The target is a bacterial DUF86 domain-containing protein.

Target sequence: MSIENLLVNRVLLEKQLFWLEHSFEETTKIGLKPSYEVDEFDSYENLCSRFGRMIDFLVRKMFRAIDAVEFENQGTLIDTVNNAHKRGLFENIETIREIKDLRNAIAHEYIDDYLQELFEDIMKLTPDLIELAKITLKYTEQYQK

Starting minibinder sequence: GYSRSERRRLARRLYVSYRKWAGDEDFDDDKNEEKDDKVFDVFYAAMNLIEEDPDGHDDIFDAIEVFVNAVEDGASDEEVEAAFQALKAVVEAN

Co-folded model of the target and the binder:
């Protein structure tokens, strides 16, 4: 049922948020540097992977599950993002565009040429993505039990 | 078996390869959305399983390695699809 699917997705979102926050804590300790040791680079790549996974899960699974429970149009991913905005899950459409652009950049990454810009952007936008996940969890508390 | 660092690298490569193979996931593009969701579900399940038991699931990591190599090496669509179906089968068995 729609609510049961939403609640399963909530559990999965909590797991992803844990790993995203863990990766962000690791990279925060490392900071931004002109060059990185192998283990420091691995930590940043973990963050990039978890960043991309988080926004994909939010849009494809969480926002769609909320739409289904609230009887909204099951249209495009754009419709889903617009509905999430109407619900107040995020205030600024530009921030979502920046997150999407960074997610697309992660998939393009041939690491050496864009490393500094990518890591600067990931450190800047990860707090916004964490906040989006937390607001989404808070919004969906109304459907528990 | 796989070392911890090999597992992490394969997980990162899986995400990149899924993005390359599944096509443009721009939120503006309606085309292939249904296929992309089914592929995403397999990818997401695989990632959750290997994160829940990071020392286990050699069978999932074997299938991941075949898939990522196929995508990275520019294998035919048929070969990549076969590797994806093998990954899907292993994920669903767990």
């Amino acid at each position: 049922m729609s609510i049961e699917n939403l609640l399963v997705n909530r559990v999965l979102l909590e797991k992803q948020l844990f790993w995203l926050e863990h990766s962000f804590e690791e990279t925060t300790k490392i900071g931004l540097k002109p060059s990185y040791e192998v283990d420091e680079f691995d930590s940043y790549e973990n963050l990039c992977s978890r960043f991309g996974r988080m926004i994909d899960f939010l849009v494809r699974k969480m926002f769609r599950a909320i739409d289904a429970v609230e009887f909204e149009n099951q249209g495009t991913l754009i419709d889903t993002v617009n509905n999430a905005h109407k619900r107040g899950l995020f205030e600024n459409i530009e921030t979502i565009r920046e997150i999407k652009d960074l997610r697309n950049a992660i998939a393009h990454e041939y690491i050496d040429d864009y490393l500094q810009e990518l890591f600067e952007d990931i450190m800047k936008l990860t707090p916004d993505l964490i906040e989006l996940a937390k607001i989404t969890l808070k919004y969906t508390e109304q459907y528990q039990k | 078996g796989y070392s911890r660092s090999e597992r992490r690298r394969l997980a990162r490569r899986l995400y990149v390869s899924y993005r390359k193979w599944a096509g443009d996931e721009d939120f503006d593009d309606d085309k292939n959305e249904e296929k992309d969701d089914k592929v995403f579900d397999v990818f997401y399940a695989a990632m959750n399983l290997i994160e829940e038991d990071p020392d286990g699931h050699d069978d999932i990591f074997d299938a991941i390695e075949v898939f990522v190599n196929a995508v990275e090496d520019g294998a035919s669509d048929e070969e990549v699809e076969a590797a994806f179906q093998a990954l899907k089968a292993v994920v669903e068995a767990n």

All structures and changes in binding described here were computed, and none was measured.

Trial 1 combined E25G and F40N in the binder and was inferior to the starting design by the score. F40, in helix 2, had rested against the target's D56, R60 and K61, while the backbone of loop residue E25 hydrogen-bonded to target R103. The variant could not be placed reliably on the target, so lost aromatic packing and a looser loop are only possible explanations.

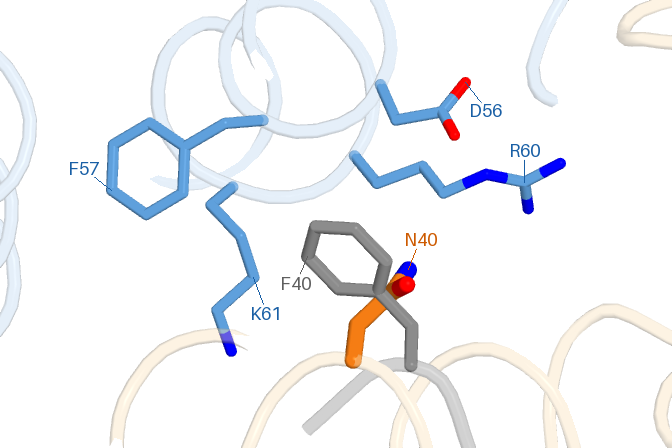
F40N beside target D56, F57, R60 and K61, with the old side chain gray, the new one orange and the target's residues blue. Each close-up shows one of several predicted models, with close polar atoms joined by dashes; the text counts only contacts that most of the models share.

Trial 2, Y44V, was predicted to be very helpful and became the best design so far. The helix 2 tyrosine had touched target Q16 and F57, whereas valine touched only F57. In helix 1, the binder's Y15 lost two hydrogen bonds and gained contact with target S49. The contacts do not readily explain so large a gain, though tyrosine may have been too bulky at position 44.

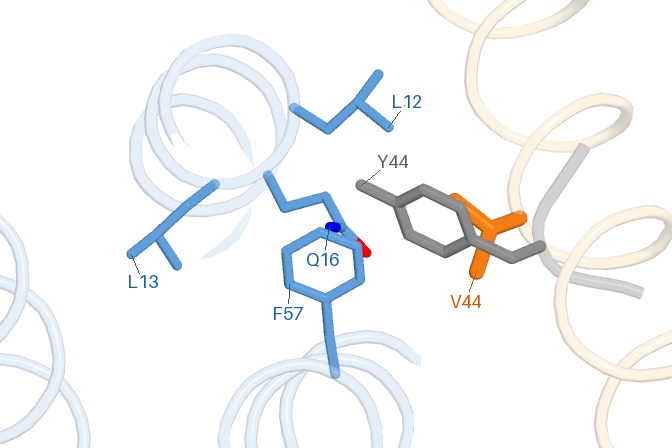
Y44V with target L12, L13, Q16 and F57.

Trial 3 added R19W and D30S, a pair predicted to be harmful. Tryptophan at helix 1 position 19 still lay against target R103 and A107 and also reached H108, but it lost arginine's hydrogen bond to the R103 backbone. In the binder's loop, S30 gave up contact with target T76. Either loss may have outweighed the added aromatic surface.

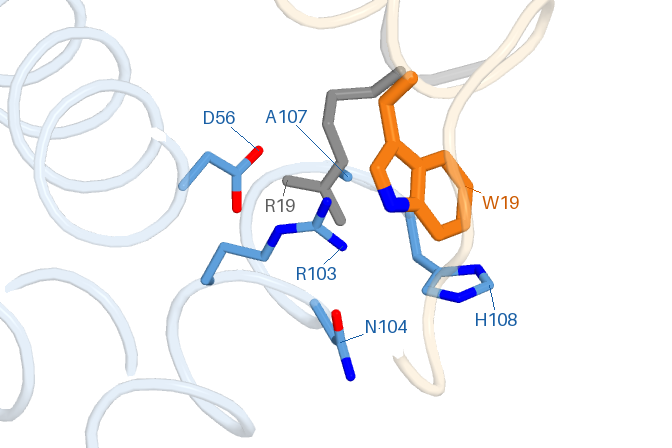
R19W among target R103, N104, A107 and H108.

With R12E, D29H and F40R, trial 4 was far inferior by the score. The binder's R12 had formed a salt bridge with target D42 and touched E45, its F40 had covered target D56, F57, R60 and K61, and its D29 had only grazed target T76. No dependable complex emerged. Charge repulsion is a plausible cause, since the changes put an acid near acids and an arginine near two basic residues.

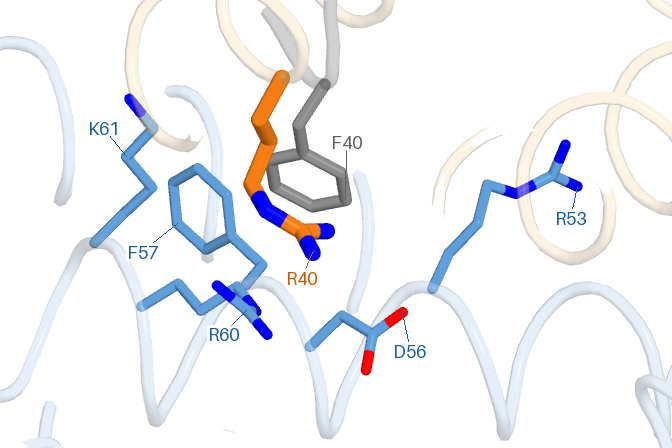
F40R near target D56, F57, R60 and K61.

Trial 5 paired R19W with D28L and was inferior by the score. W19 again lacked the hydrogen bond to the target's R103 backbone. Loop position 28 traded a salt bridge with target K100 for nonpolar contact with L77, I78, V81 and K100. Two setbacks with tryptophan suggested that arginine suited position 19 better, although neither trial tested it alone.

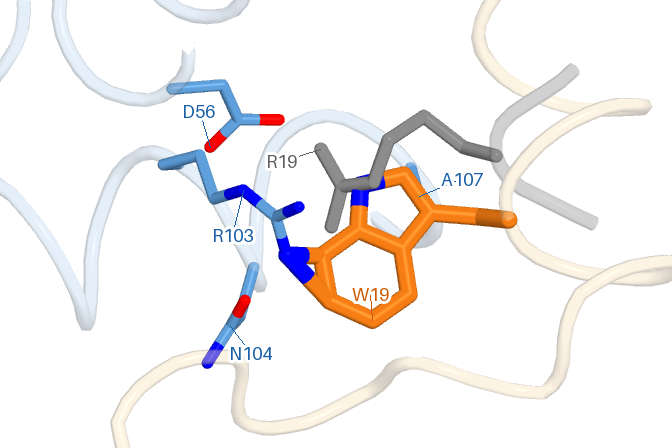
R19W with target D56, R103, N104 and A107.

In trial 6, R19P, D30E and E51D were together predicted to be harmful. Neither P19 nor E30 held a stable contact with the target, while D51 preserved the packing against target W19 and the salt bridges to R50 and R53. Proline is the likeliest culprit, since it removed arginine's interactions and tends to disrupt helices, but it was not tested separately.

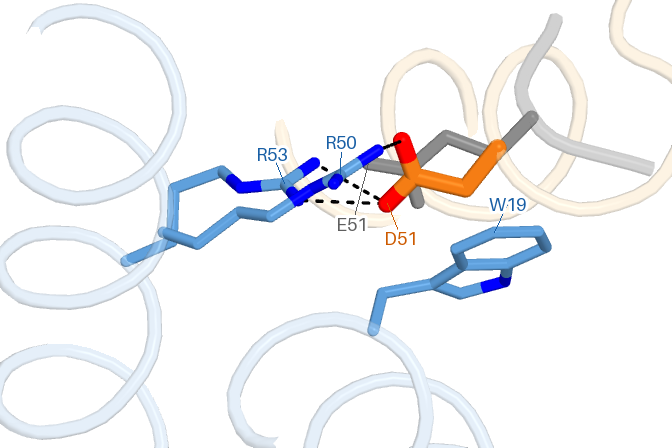
E51D beside target W19, R50 and R53.

Trial 7 introduced R8A, D24A and V44D, which were superior by the score and were all carried forward. D44 kept valine's contact with target F57 and added hydrogen bonds to Q16 and R53, plus a salt bridge to R53. The backbone of A24 bonded to target R103, and R8A gave up only a glancing contact with target N46. The binder's R12 and Y18 also gained hydrogen bonds, to target N46 and D56 respectively. The richer polar network may explain the gain, but no single change can take credit.

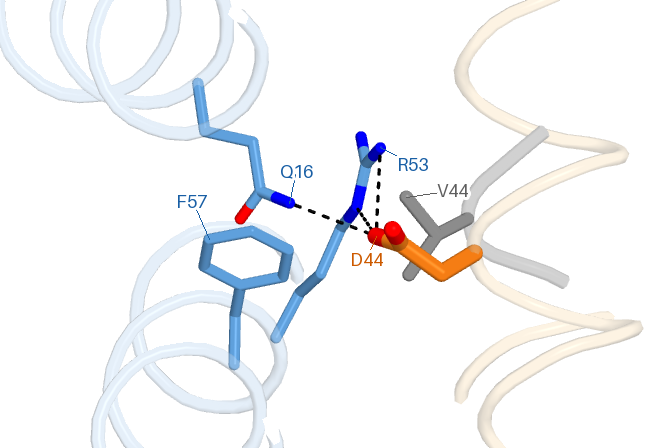
V44D with target Q16, R53 and F57.

R19L, F40I and A46V made trial 8 inferior by the score to this new best design. L19 stayed against target R103 and A107 but could not reproduce arginine's hydrogen bonds to R103 and N104. I40 touched target R60 and K61 but no longer D56 or F57, and position 46 remained out of contact. The binder also shifted on the target, which makes the effects of these losses hard to separate.

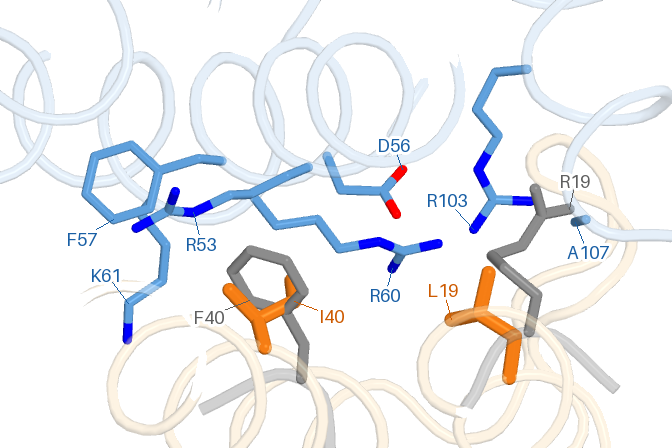
F40I and R19L with target D56, F57, R60, K61, R103 and A107.

Trial 9, made up of A24Q, F40M and N48W, was predicted to be very harmful. It replaced the ring at position 40 and two residues that had hydrogen-bonded to the target: A24, through its backbone to R103, and N48, to R53. The variant's placement was too uncertain to read new contacts from it. Lost ring packing or crowding by tryptophan could have contributed.

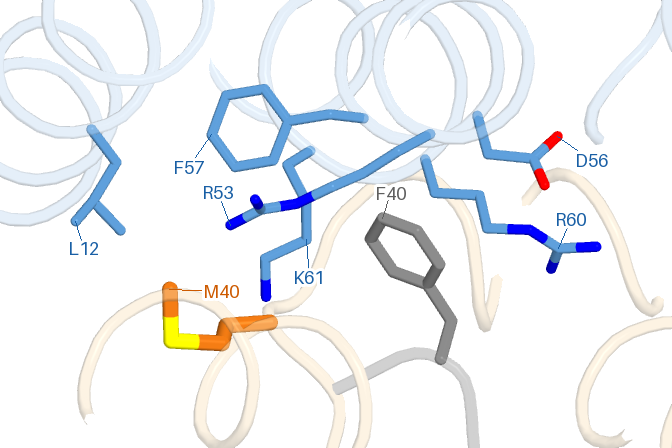
F40M laid onto the earlier design's pose, near target D56, F57, R60 and K61.

Trial 10 made the changes E25D and D44N, which were predicted to be helpful and gave the best design so far. D25 retained the hydrogen bonds to target R103, N104 and H108 and added packing against H108. N44 hydrogen-bonded to target Q16 and R53, without the salt bridge or the F57 contact. Position 44 therefore seemed not to need a charge, though the gain could have come from either change.

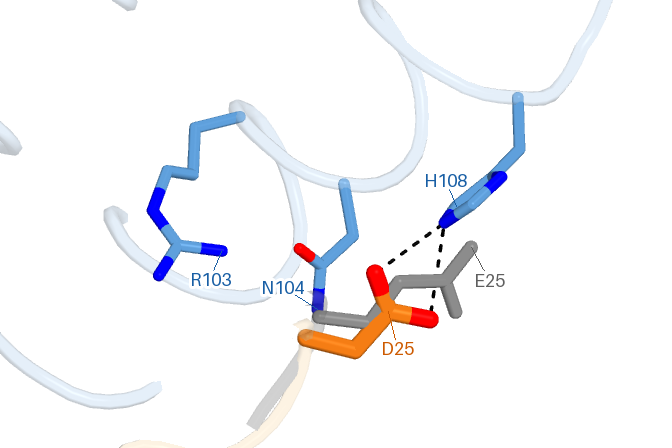
E25D beside target R103, N104 and H108.

In trial 11, Y18N with F40Y was inferior by the score. Y18 had hydrogen-bonded to target D56 and R60, which the shorter asparagine apparently could not reach. Y40 gained a hydrogen bond to the target's F57 backbone but stopped packing against D56 and R60. Both changes thus withdrew contacts from the same two target residues.

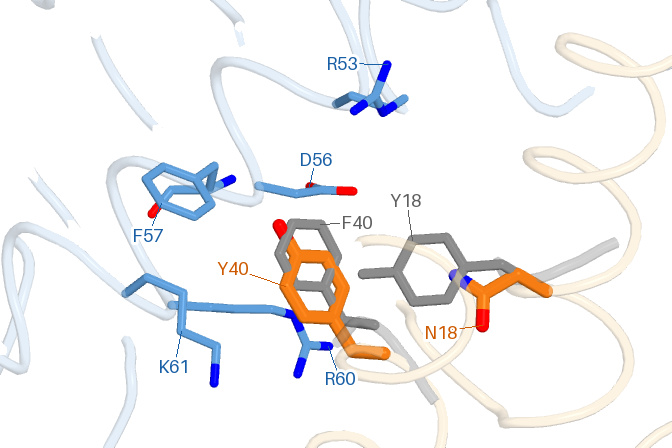
F40Y and Y18N with target D56, F57, R60 and K61.

Trial 12 brought in Y15Q and E51Q and was far inferior by the score. Q15 lost tyrosine's contact with target I106 and its hydrogen bond to D56, bonding instead to the backbone of S49 and R53. Q51 remained against target W19, but the salt bridges to R50 and R53 became hydrogen bonds. Losing the ring, the charge pairing or both probably mattered.

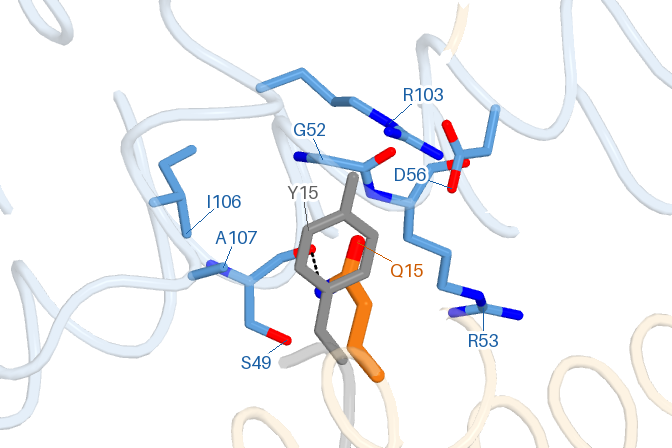
Y15Q among target S49, G52, R53, D56 and I106.

The changes in trial 13, D25K, F27P and F40L, were predicted to be harmful. K25 let go of target R103, N104 and H108. F27 had nestled among target V59, L77, I78, V81, K100 and R103, with backbone hydrogen bonds to L77 and I78. Proline, which is small and has no backbone NH, kept only the R103 contact. L40 lost target D56 and F57, so any of the three changes could have contributed.

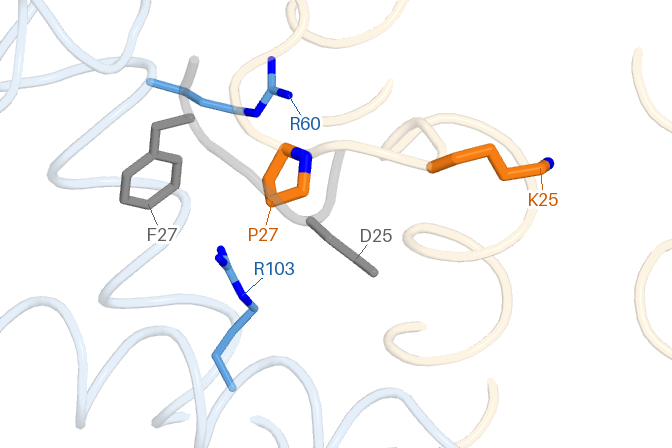
F27P and D25K near target R60 and R103, with the old binder laid onto the new pose.

Trial 14 combined R12D with Y15Q and was predicted to be very harmful. R12 had formed a salt bridge with target E45 and a hydrogen bond to the I106 backbone, whereas aspartate put a negative charge next to E45. Q15 again exchanged target D56 and I106 for S49 and R53. Repulsion and the missing ring would both fit the large setbacks in trials 4 and 12.

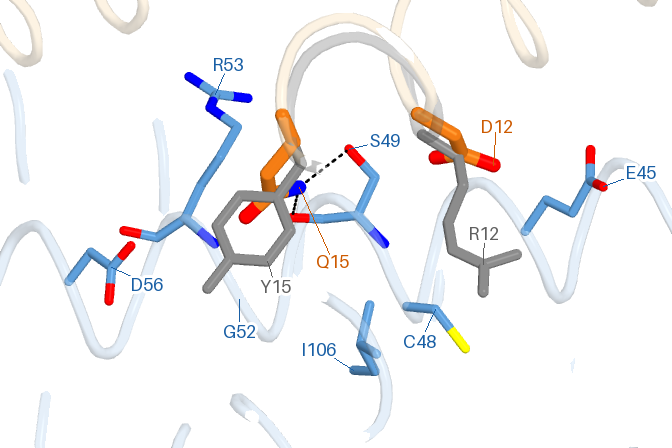
Y15Q and R12D with target E45, S49, R53, D56 and I106.

Trial 15 tested F27L alone, which was predicted to be harmless but offered no advantage and was not kept. Leucine held on to target V59, K100 and R103 while losing L77, I78 and V81, including the backbone hydrogen bonds. Those contacts appeared dispensable, or were offset by new ones from the binder's Y15.

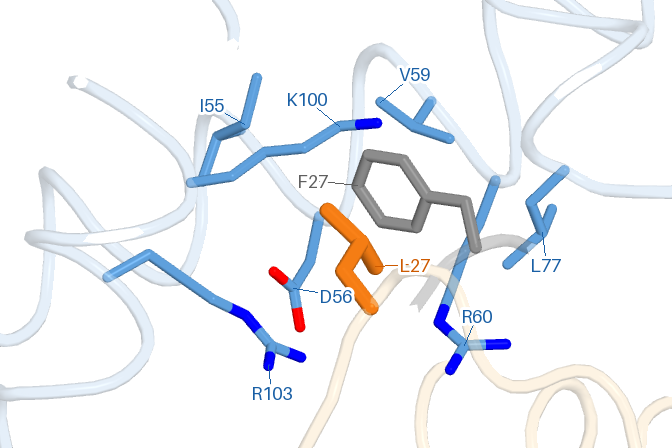
F27L near target V59, L77, K100 and R103, with the old binder laid onto the new pose.

G23N and F40Q left trial 16 inferior by the score. G23 had only brushed target R60, and asparagine made no lasting contact. Q40, like isoleucine and leucine before it, reached target R60 and K61 but missed D56 and F57. That again pointed to the value of phenylalanine's broad face, although replacing a loop glycine may have had its own cost.

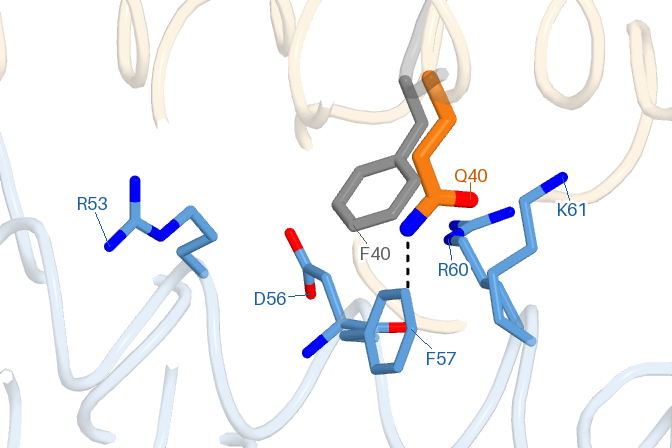
F40Q beside target D56, F57, R60 and K61.

Trial 17, F27M, was about level by the score with the best design so far, so F27 stayed. Methionine kept the same target partners as leucine had, V59, K100 and R103, and likewise lost L77, I78 and V81. Together, these single changes suggested that a sizeable hydrophobic side chain was enough here, with or without a ring.

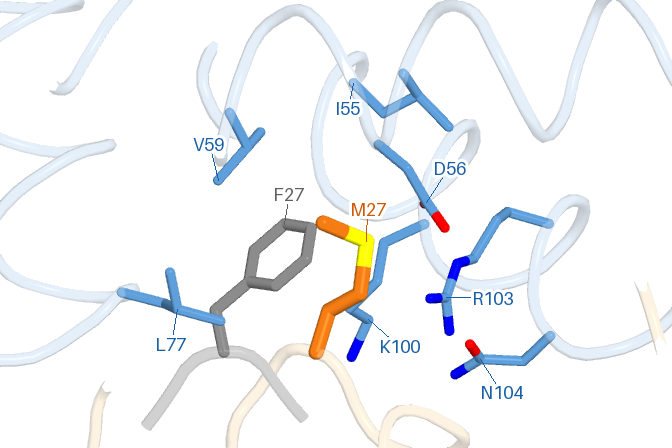
F27M among target V59, L77, K100 and R103.

Trial 18 paired D36A with F43M, was superior by the score and became the best design so far. Position 36 still only skimmed target R60, and methionine lay against target R53 as phenylalanine had. The binder's Y15 gained contacts with target G52, R53 and D56, but the same gains had appeared in variants that did not improve. The contacts therefore leave this result unexplained.

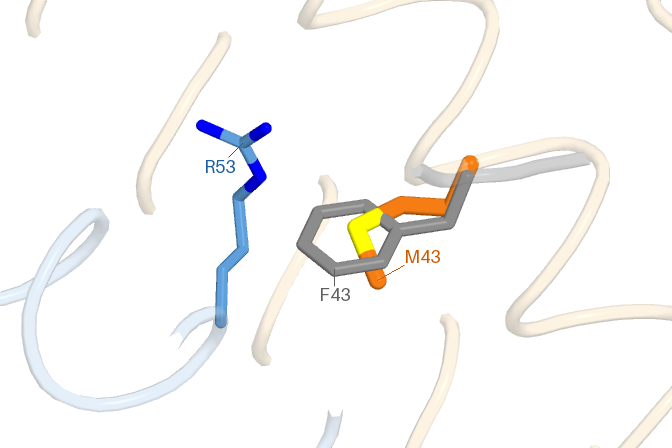
F43M beside target R53.

In trial 19, A36S and D41N were predicted to be harmless, with no gain, and were not carried forward. S36 added a hydrogen bond to target R60, while N41 replaced the salt bridge to target K61 with a hydrogen bond. The effects may have cancelled, or both may have been small.

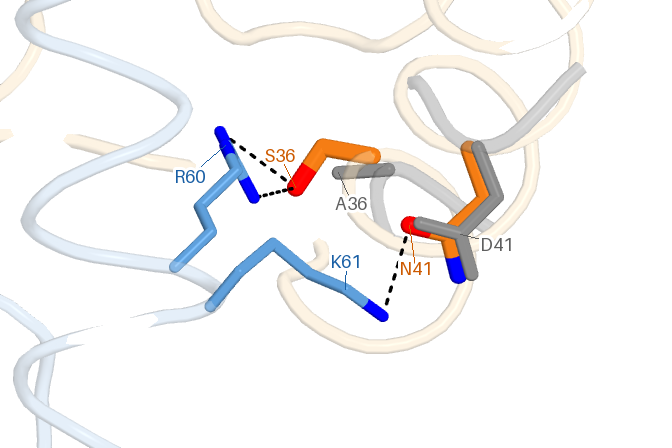
D41N and A36S with target R60 and K61.

The best design overall came from trial 18 and was far superior to the start by the score, with a confidently predicted interface. It carried R8A, D24A, E25D, D36A, F43M and Y44N.

Final sequence: GYSRSERARLARRLYVSYRKWAGADDFDDDKNEEKADKVFDVMNAAMNLIEEDPDGHDDIFDAIEVFVNAVEDGASDEEVEAAFQALKAVVEAN

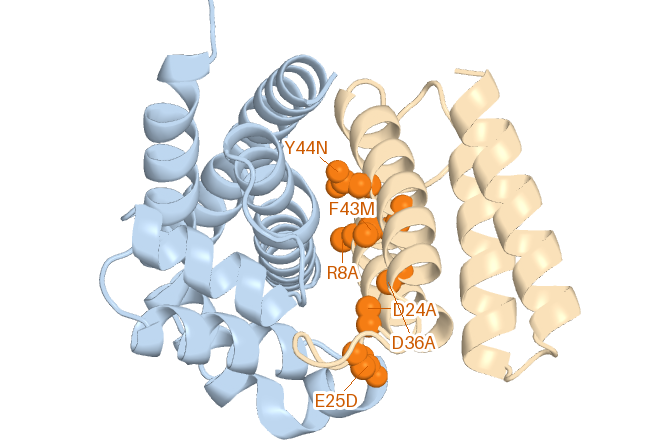
The whole final complex, with the target pale blue, the binder pale orange and the side chains that differ from the start as orange spheres.

The predictions favored a binder with aromatic residues at the centre of the interface and complementary charges around them. In helix 1, that meant Y15 against target G52, R53, D56 and I106, and Y18 hydrogen-bonding to target D56 and R60. Alongside them, R12 paired with target E45, and R19 bonded to the target backbone around R103. In helix 2, F40 covered target D56, F57 and R60, while the acidic D37 and E51 met the target's R60/R64 and R50/R53 pairs.

The clearest single preference was for something smaller than tyrosine at binder position 44, where the best design had an asparagine bonding to target Q16 and R53. In the loop, the backbone at positions 24 and 25 held target R103, and position 27 accepted phenylalanine, leucine or methionine against target V59 and K100.

The predictions disfavored variants with an acid at binder position 12, glutamine at 15, proline at 27, or any of the tested replacements for Y18, R19 or F40. Those changes always came with others, so the case against each is an inference, best supported where the pattern recurred, as it did at F40.